# Mutating a nanobody against the ribosome-associated protein YbcJ

The starting design is a 115-residue nanobody (VHH) whose position on its target cannot be predicted with confidence. The target is YbcJ, a ribosome-associated, S4-like RNA-binding protein from Mycoplasmatota. All structures and changes in binding described here are computed predictions, not measurements.

Target sequence: MNIEITGEDIKIGQLLKKLGHISTGGRASIFLENHVVKINGSRITTRSTKVKIGDIVWIDEQLIKIISKKE

Starting nanobody: QVQLQESGGGLVQAGGSLRLSCAVSGIIVRYAALYWYRQAPGKQRELVAIIIPSGNTEYADSAKGRFTISRDNTKNTVYLQMDNLKPEDTAVYYCNADKGGVSYWGQGTQVTVSS

Predicted structure:
């Protein structure tokens, strides 16, 4: 599934909120502790980790490709 | 107990094709996330392709449209079909799987694409 972002990157906590996995950014750390989230195959646990255009994010059963909204 | 063994690498001319195989034991590929990575000399290892248990796949931009990840659940084997190869595809290709929070890697197979 493709997810469009504005700019060059988005923080993983903001992406989780955009995807509806969390209702507020403050819950991002709890989500990352209880779920395996990977960016380009590397697990991350810090809510401020940046996700860039072209990155592949895996969250549970979802594979996500980050693309530019300017398209 | 988990073992991954890549094969199918070699020397190929630009524009050519190769099919990499990853024989897996200790993990049932149908229920696992399986990855292909590559690492060129002097560069960081990069994700090339992933297949997840549902069968959904994703590819790095450099591979999309040219490479296809697949699996054969009967043979417990994962494949990477590489078409229209370019010199910049030259790298060691690694198969990777996750089980129980632990990442398992094969030894890698060399792919060399000559111009």
């Amino acid at each position: 599934m493709n997810i469009e972002i504005t700019g060059e990157d988005i923080k993983i906590g903001q992406l989780l909120k955009k995807l509806g996995h969390i209702s507020t950014g403050g819950r991002a750390s709890i989500f990352l502790e209880n779920h395996v989230v990977k960016i380009n195959g590397s697990r991350i646990t810090t809510r401020s980790t940046k996700v860039k255009i072209g990155d592949i994010v895996w969250i549970d059963e979802q594979l996500i490709k980050i693309i530019s909204k300017k398209e | 107990q988990v073992q991954l063994q890549e094969s199918g690498g070699g020397l190929v001319q630009a524009g050519g094709s190769l099919r990499l195989s990853c024989a897996v034991s200790g993990i049932i590929v149908r229920y696992a996330a399986l990855y292909w990575y590559r690492q060129a000399p002097g560069k960081q290892r990069e994700l090339v392709a992933i297949i997840i248990p549902s069968g959904n796949t994703e590819y790095a931009d450099s591979a999309k449209g040219r490479f296809t990840i697949s699996r054969d659940n009967t043979k417990n084997t994962v494949y990477l079909q590489m078409d229209n190869l370019k010199p910049e595809d030259t790298a060691v290709y690694y198969c990777n799987a996750d089980k129980g929070g632990v990442s398992y890697w094969g030894q890698g197979t060399q792919v060399t694409v000559s111009s």

Residues are numbered sequentially along each chain, not by an antibody scheme. Target residues are always identified as such, and all others belong to the nanobody. Each variant is compared with its parent, the best design up to that point.

## 1. D98Y

D98Y, in CDR3, decreases predicted affinity. It replaces a small acidic side chain with a large, neutral aromatic one. Neither parent nor variant docks reliably, so contacts cannot show whether charge or size is responsible. D98 stays.

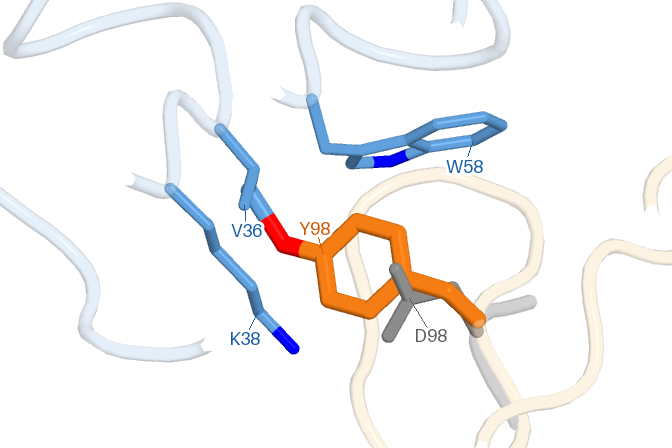
D98Y near target V36, K38 and W58, with the parent laid onto the variant's pose, the old side chain in gray, the new one in orange and target residues in blue. Each close-up shows one of several predicted models, with close polar atoms joined by dashes; the text goes by what most predictions agree on, which may be fewer bonds.

## 2. A33V/E58L

With A33V in CDR1 and E58L in CDR2, computed binding goes down. Both mutations add hydrophobic surface, but the nanobody's placement remains uncertain, and this variant cannot separate their effects. Both are dropped.

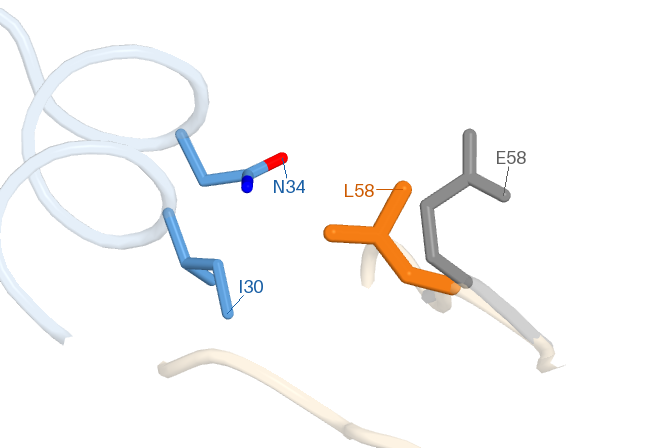
E58L near target I30 and N34, with the parent laid onto the variant's pose.

## 3. E58L

E58L alone is predicted to impair binding. Exchanging this CDR2 carboxylate for a branched hydrocarbon is therefore unfavorable even without A33V, although there is no dependable pose to explain why. The parent keeps E58.

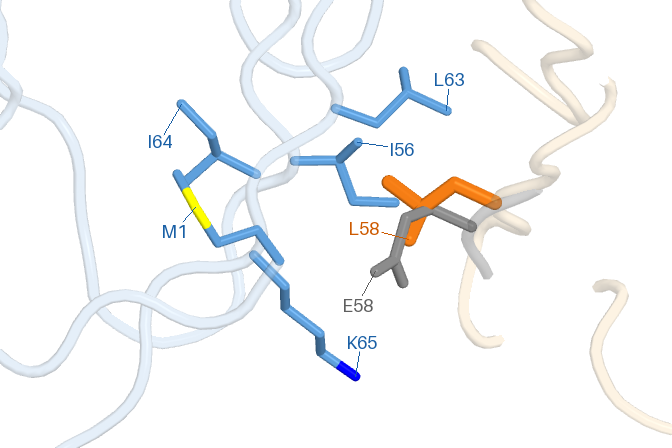
E58L with target M1, I56, L63, I64 and K65.

## 4. I50L

The CDR2 mutation I50L is predicted to be harmful and is discarded. Leucine matches isoleucine in size and hydrophobicity but branches farther from the backbone. Shape may thus matter here, though the complex is too uncertain to supply contacts.

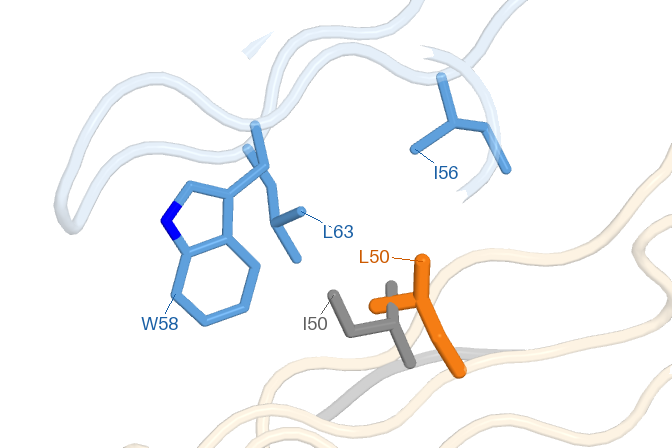
I50L with target I56, W58 and L63.

## 5. A33D

Predicted affinity decreases with A33D, which puts a negative charge where CDR1 has only a methyl group. Such a charge would be costly to bury, but without a settled pose that is only a conjecture. A33 stays.

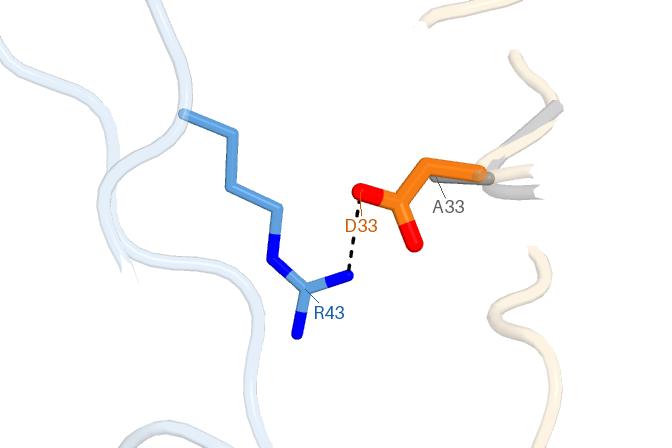
A33D near target R43, with the parent superimposed on the variant's pose.

## 6. I52S

I52S lowers computed binding. A hydrophobic CDR2 side chain becomes small and polar, which may remove useful packing surface, though neither model is firm enough to show it. The starting design remains the parent.

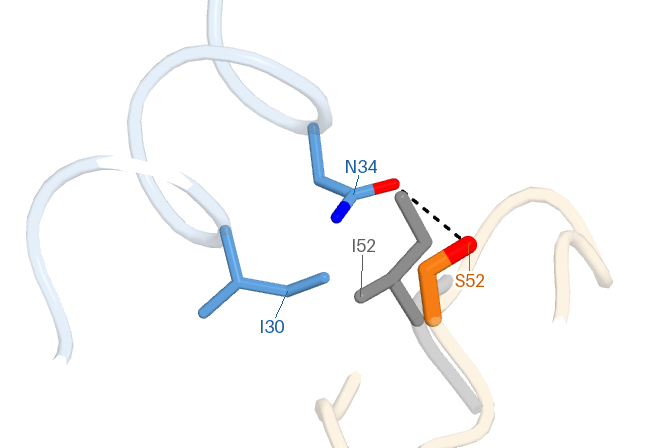
I52S near target I30 and N34, with the parent superimposed on the variant's pose.

## 7. I28A/T57I

I28A/T57I is predicted to improve binding, and the nanobody now takes a credible position on the target. In CDR1, A28 makes no consistent contact with YbcJ. In CDR2, I57 only grazes target L63.

Such light contact does not explain the gain. The mutations might act through loop shape or by disfavoring competing orientations, and neither can be credited alone. Both are carried forward in the new parent.

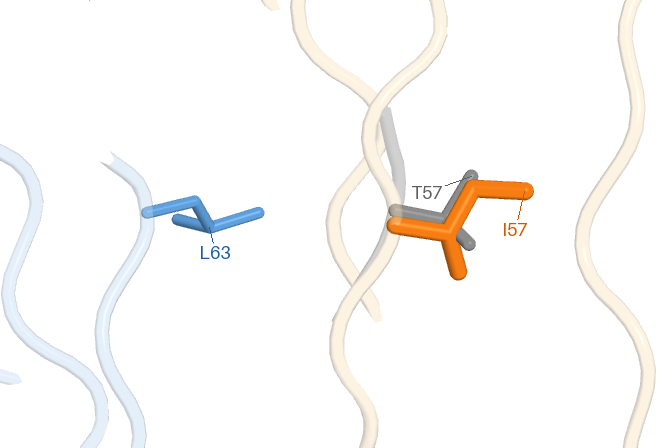
T57I with target L63.

## 8. S54N/Y59F

S54N/Y59F, both in CDR2, is predicted to be harmless, leaving computed binding essentially unchanged. Where S54 only brushes target E61, N54 hydrogen-bonds to both its side chain and its backbone. F59 keeps the hydrogen bond that Y59 makes to target K65, since this bond uses the nanobody's backbone and needs no hydroxyl.

The new hydrogen bonds may merely replace bonds to water, or the two mutations may offset each other. Neither is kept.

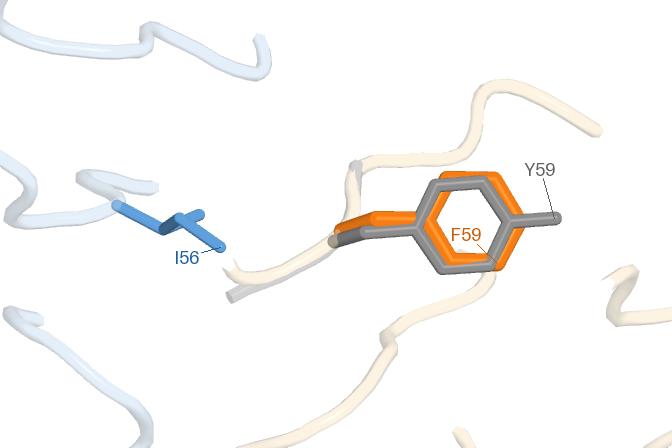
Y59F with target I56.

## 9. D98E

With D98E, predicted affinity increases sharply. Both aspartate and glutamate at this CDR3 position form a salt bridge with target K38, and in the variant Y35 of CDR1 also gains a hydrogen bond to that lysine.

Glutamate carries the same charge one methylene farther out. The extra reach plausibly lets the ion pair form while the surrounding surfaces fit together more comfortably. This variant becomes the parent.

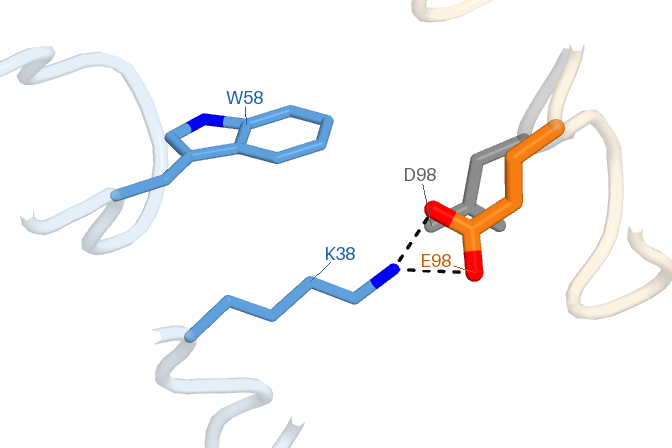
D98E with target K38 and W58.

## 10. I52H

I52H is predicted to impair binding severely. In the parent, I52 rests against target W58 and L63, a hydrophobic patch on the target's strands. With histidine, the nanobody no longer has a well-defined placement. A flat, polar ring is probably a poor substitute for the aliphatic side chain on this patch, and I52 is retained.

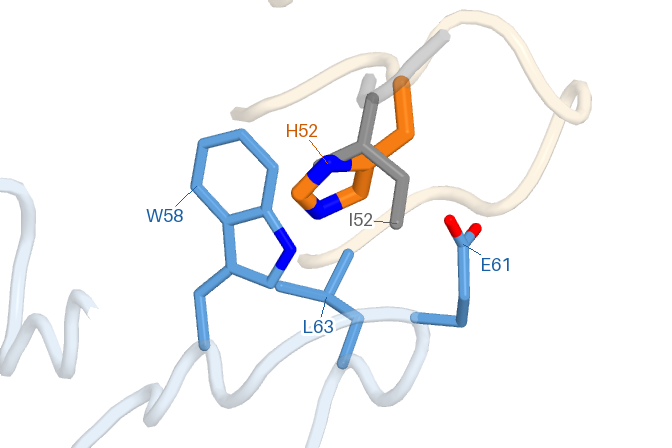
I52H near target W58, E61 and L63, with the variant laid onto the parent's pose.

## 11. E98Q

Computed binding goes down steeply with E98Q. Glutamine is nearly the same size as glutamate but is neutral, so it cannot keep the salt bridge to target K38, and the pose becomes unreliable. Read alongside D98E, this suggests that position 98 needs negative charge as well as reach. E98 stays.

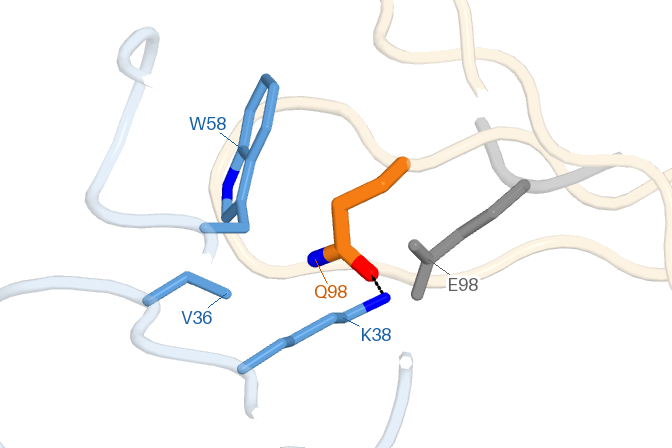
E98Q with target V36, K38 and W58.

## 12. E58D

E58D causes a large decrease in predicted affinity. The parent's E58 lies against target I56 and L63, whereas the variant cannot be placed with confidence.

Aspartate keeps the charge but shortens the hydrocarbon stem, which may reduce packing and draw the carboxylate toward hydrophobic residues. Since leucine is also unfavorable in the starting design, the position seems to need both length and a polar or charged tip. E58 is retained.

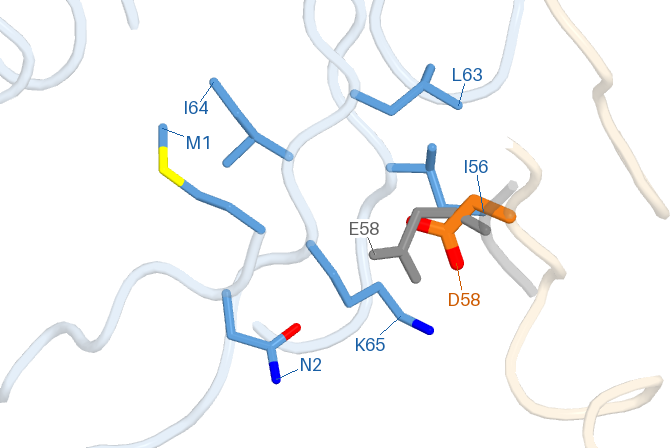
E58D with target M1, N2, I56, L63, I64 and K65.

## 13. I52D

I52D is predicted to be very harmful. The packing of I52 against target W58 and L63 gives way to an uncertain pose. Aspartate would bring a charge onto that hydrophobic patch and might also repel the nearby target E61. Serine, histidine and aspartate together point to a need for nonpolar bulk here, and the parent is unchanged.

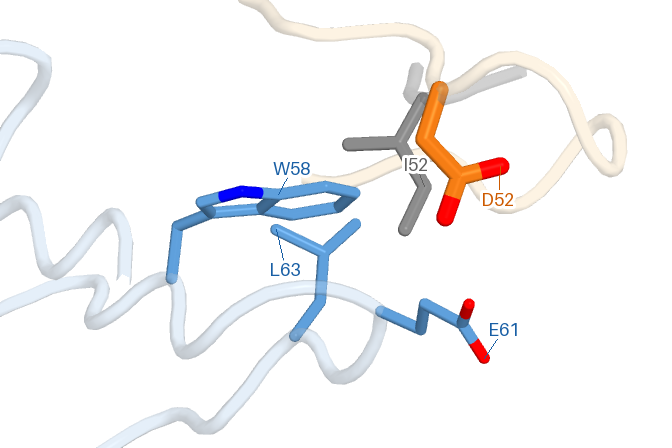
I52D with target W58, E61 and L63.

## 14. Y35Q

Computed binding goes up with Y35Q in CDR1. The tyrosine's hydrogen bond to target K38 is lost, and Q35 makes only glancing contact with target G41 and W58. Elsewhere, I50 and E98 gain packing against target W58, while N56 loses its packing against target L63.

The benefit appears to be indirect: removing the bulky ring may let neighboring side chains close around the target's tryptophan, outweighing the lost contacts. This variant becomes the parent.

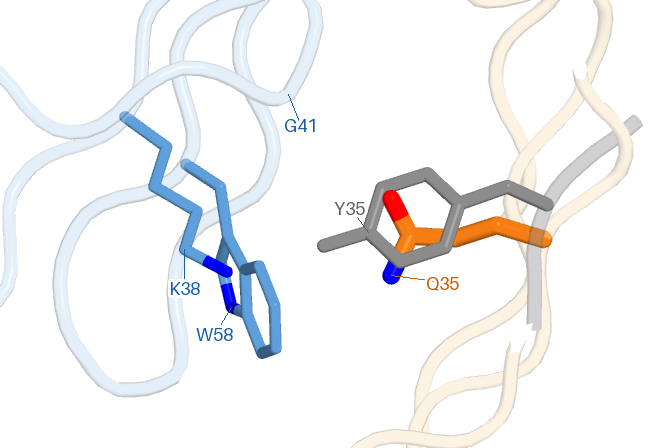
Y35Q with target K38, G41 and W58.

## 15. Q35K

Q35K strongly decreases predicted affinity. Although Q35 only skims target G41 and W58, lysine in its place leaves no trustworthy pose. A positive charge here could repel target K38 or compete with it for E98, so even a position with little contact can be sensitive to charge. Q35 stays.

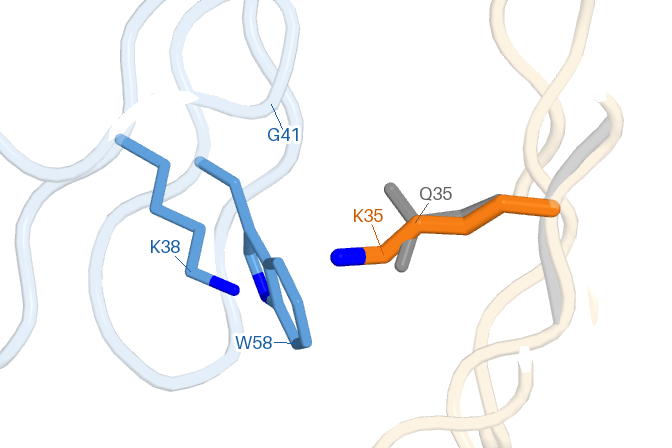
Q35K near target K38, G41 and W58, with the variant laid onto the parent's pose.

## 16. I50W

I50W is predicted to impair binding greatly and is not kept. I50 sits against target W58 and L63, while the tryptophan variant has no reliable docking position. The large indole probably does not fit the available space. Together with I50L, this suggests that hydrophobicity alone is not enough and that isoleucine's shape matters.

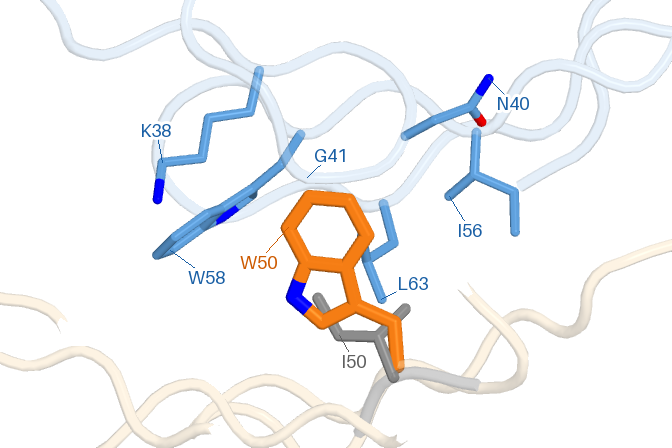
I50W with target K38, N40, G41, I56, W58 and L63.

## The final design

The best design is variant 14, which carries I28A/Y35Q/T57I/D98E. Its predicted affinity is far higher than that of the starting design, and its interface is modelled with moderate confidence.

Final sequence: QVQLQESGGGLVQAGGSLRLSCAVSGIAVRYAALQWYRQAPGKQRELVAIIIPSGNIEYADSAKGRFTISRDNTKNTVYLQMDNLKPEDTAVYYCNAEKGGVSYWGQGTQVTVSS

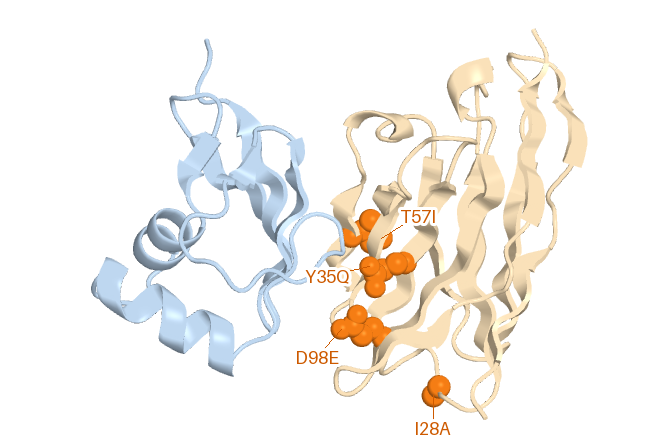
The final complex, with the target in pale blue, the nanobody in pale orange and the side chains that differ from the start as orange spheres.

## What YbcJ wants from a binder

The predictions favor a binder that covers the hydrophobic strand surface formed by target I56, W58 and L63 with closely fitting side chains. I50 and I52 both pack against target W58 and L63, with I52 also reaching target E61, and the small A33 meets target W58. A full-length glutamate at position 58 lies along target I56, L63 and K65.

Beside this patch, the predictions favor a long acidic side chain at position 98, where glutamate pairs with target K38 and rests against target W58. At position 35, neutral glutamine is preferred to tyrosine or lysine. A28 and I57 are supported only as a pair, for reasons the contacts leave open.

Other contacts complete the modelled interface. The backbone of Y59 hydrogen-bonds to target K65. In the framework, Y37 lies against target G41, L47 meets target N40 and I56, and D61 forms a salt bridge with target K65, although K64 places a like charge near that same lysine. These framework positions are untested.

The predictions disfavor polar or charged residues at position 52, altered branching or a large ring at 50, aspartate or leucine at 58, a shorter or neutral side chain at 98, negative charge at 33 and positive charge at 35. Overall, they reward close packing around target W58 and a well-placed charge at target K38 more consistently than added hydrogen bonds.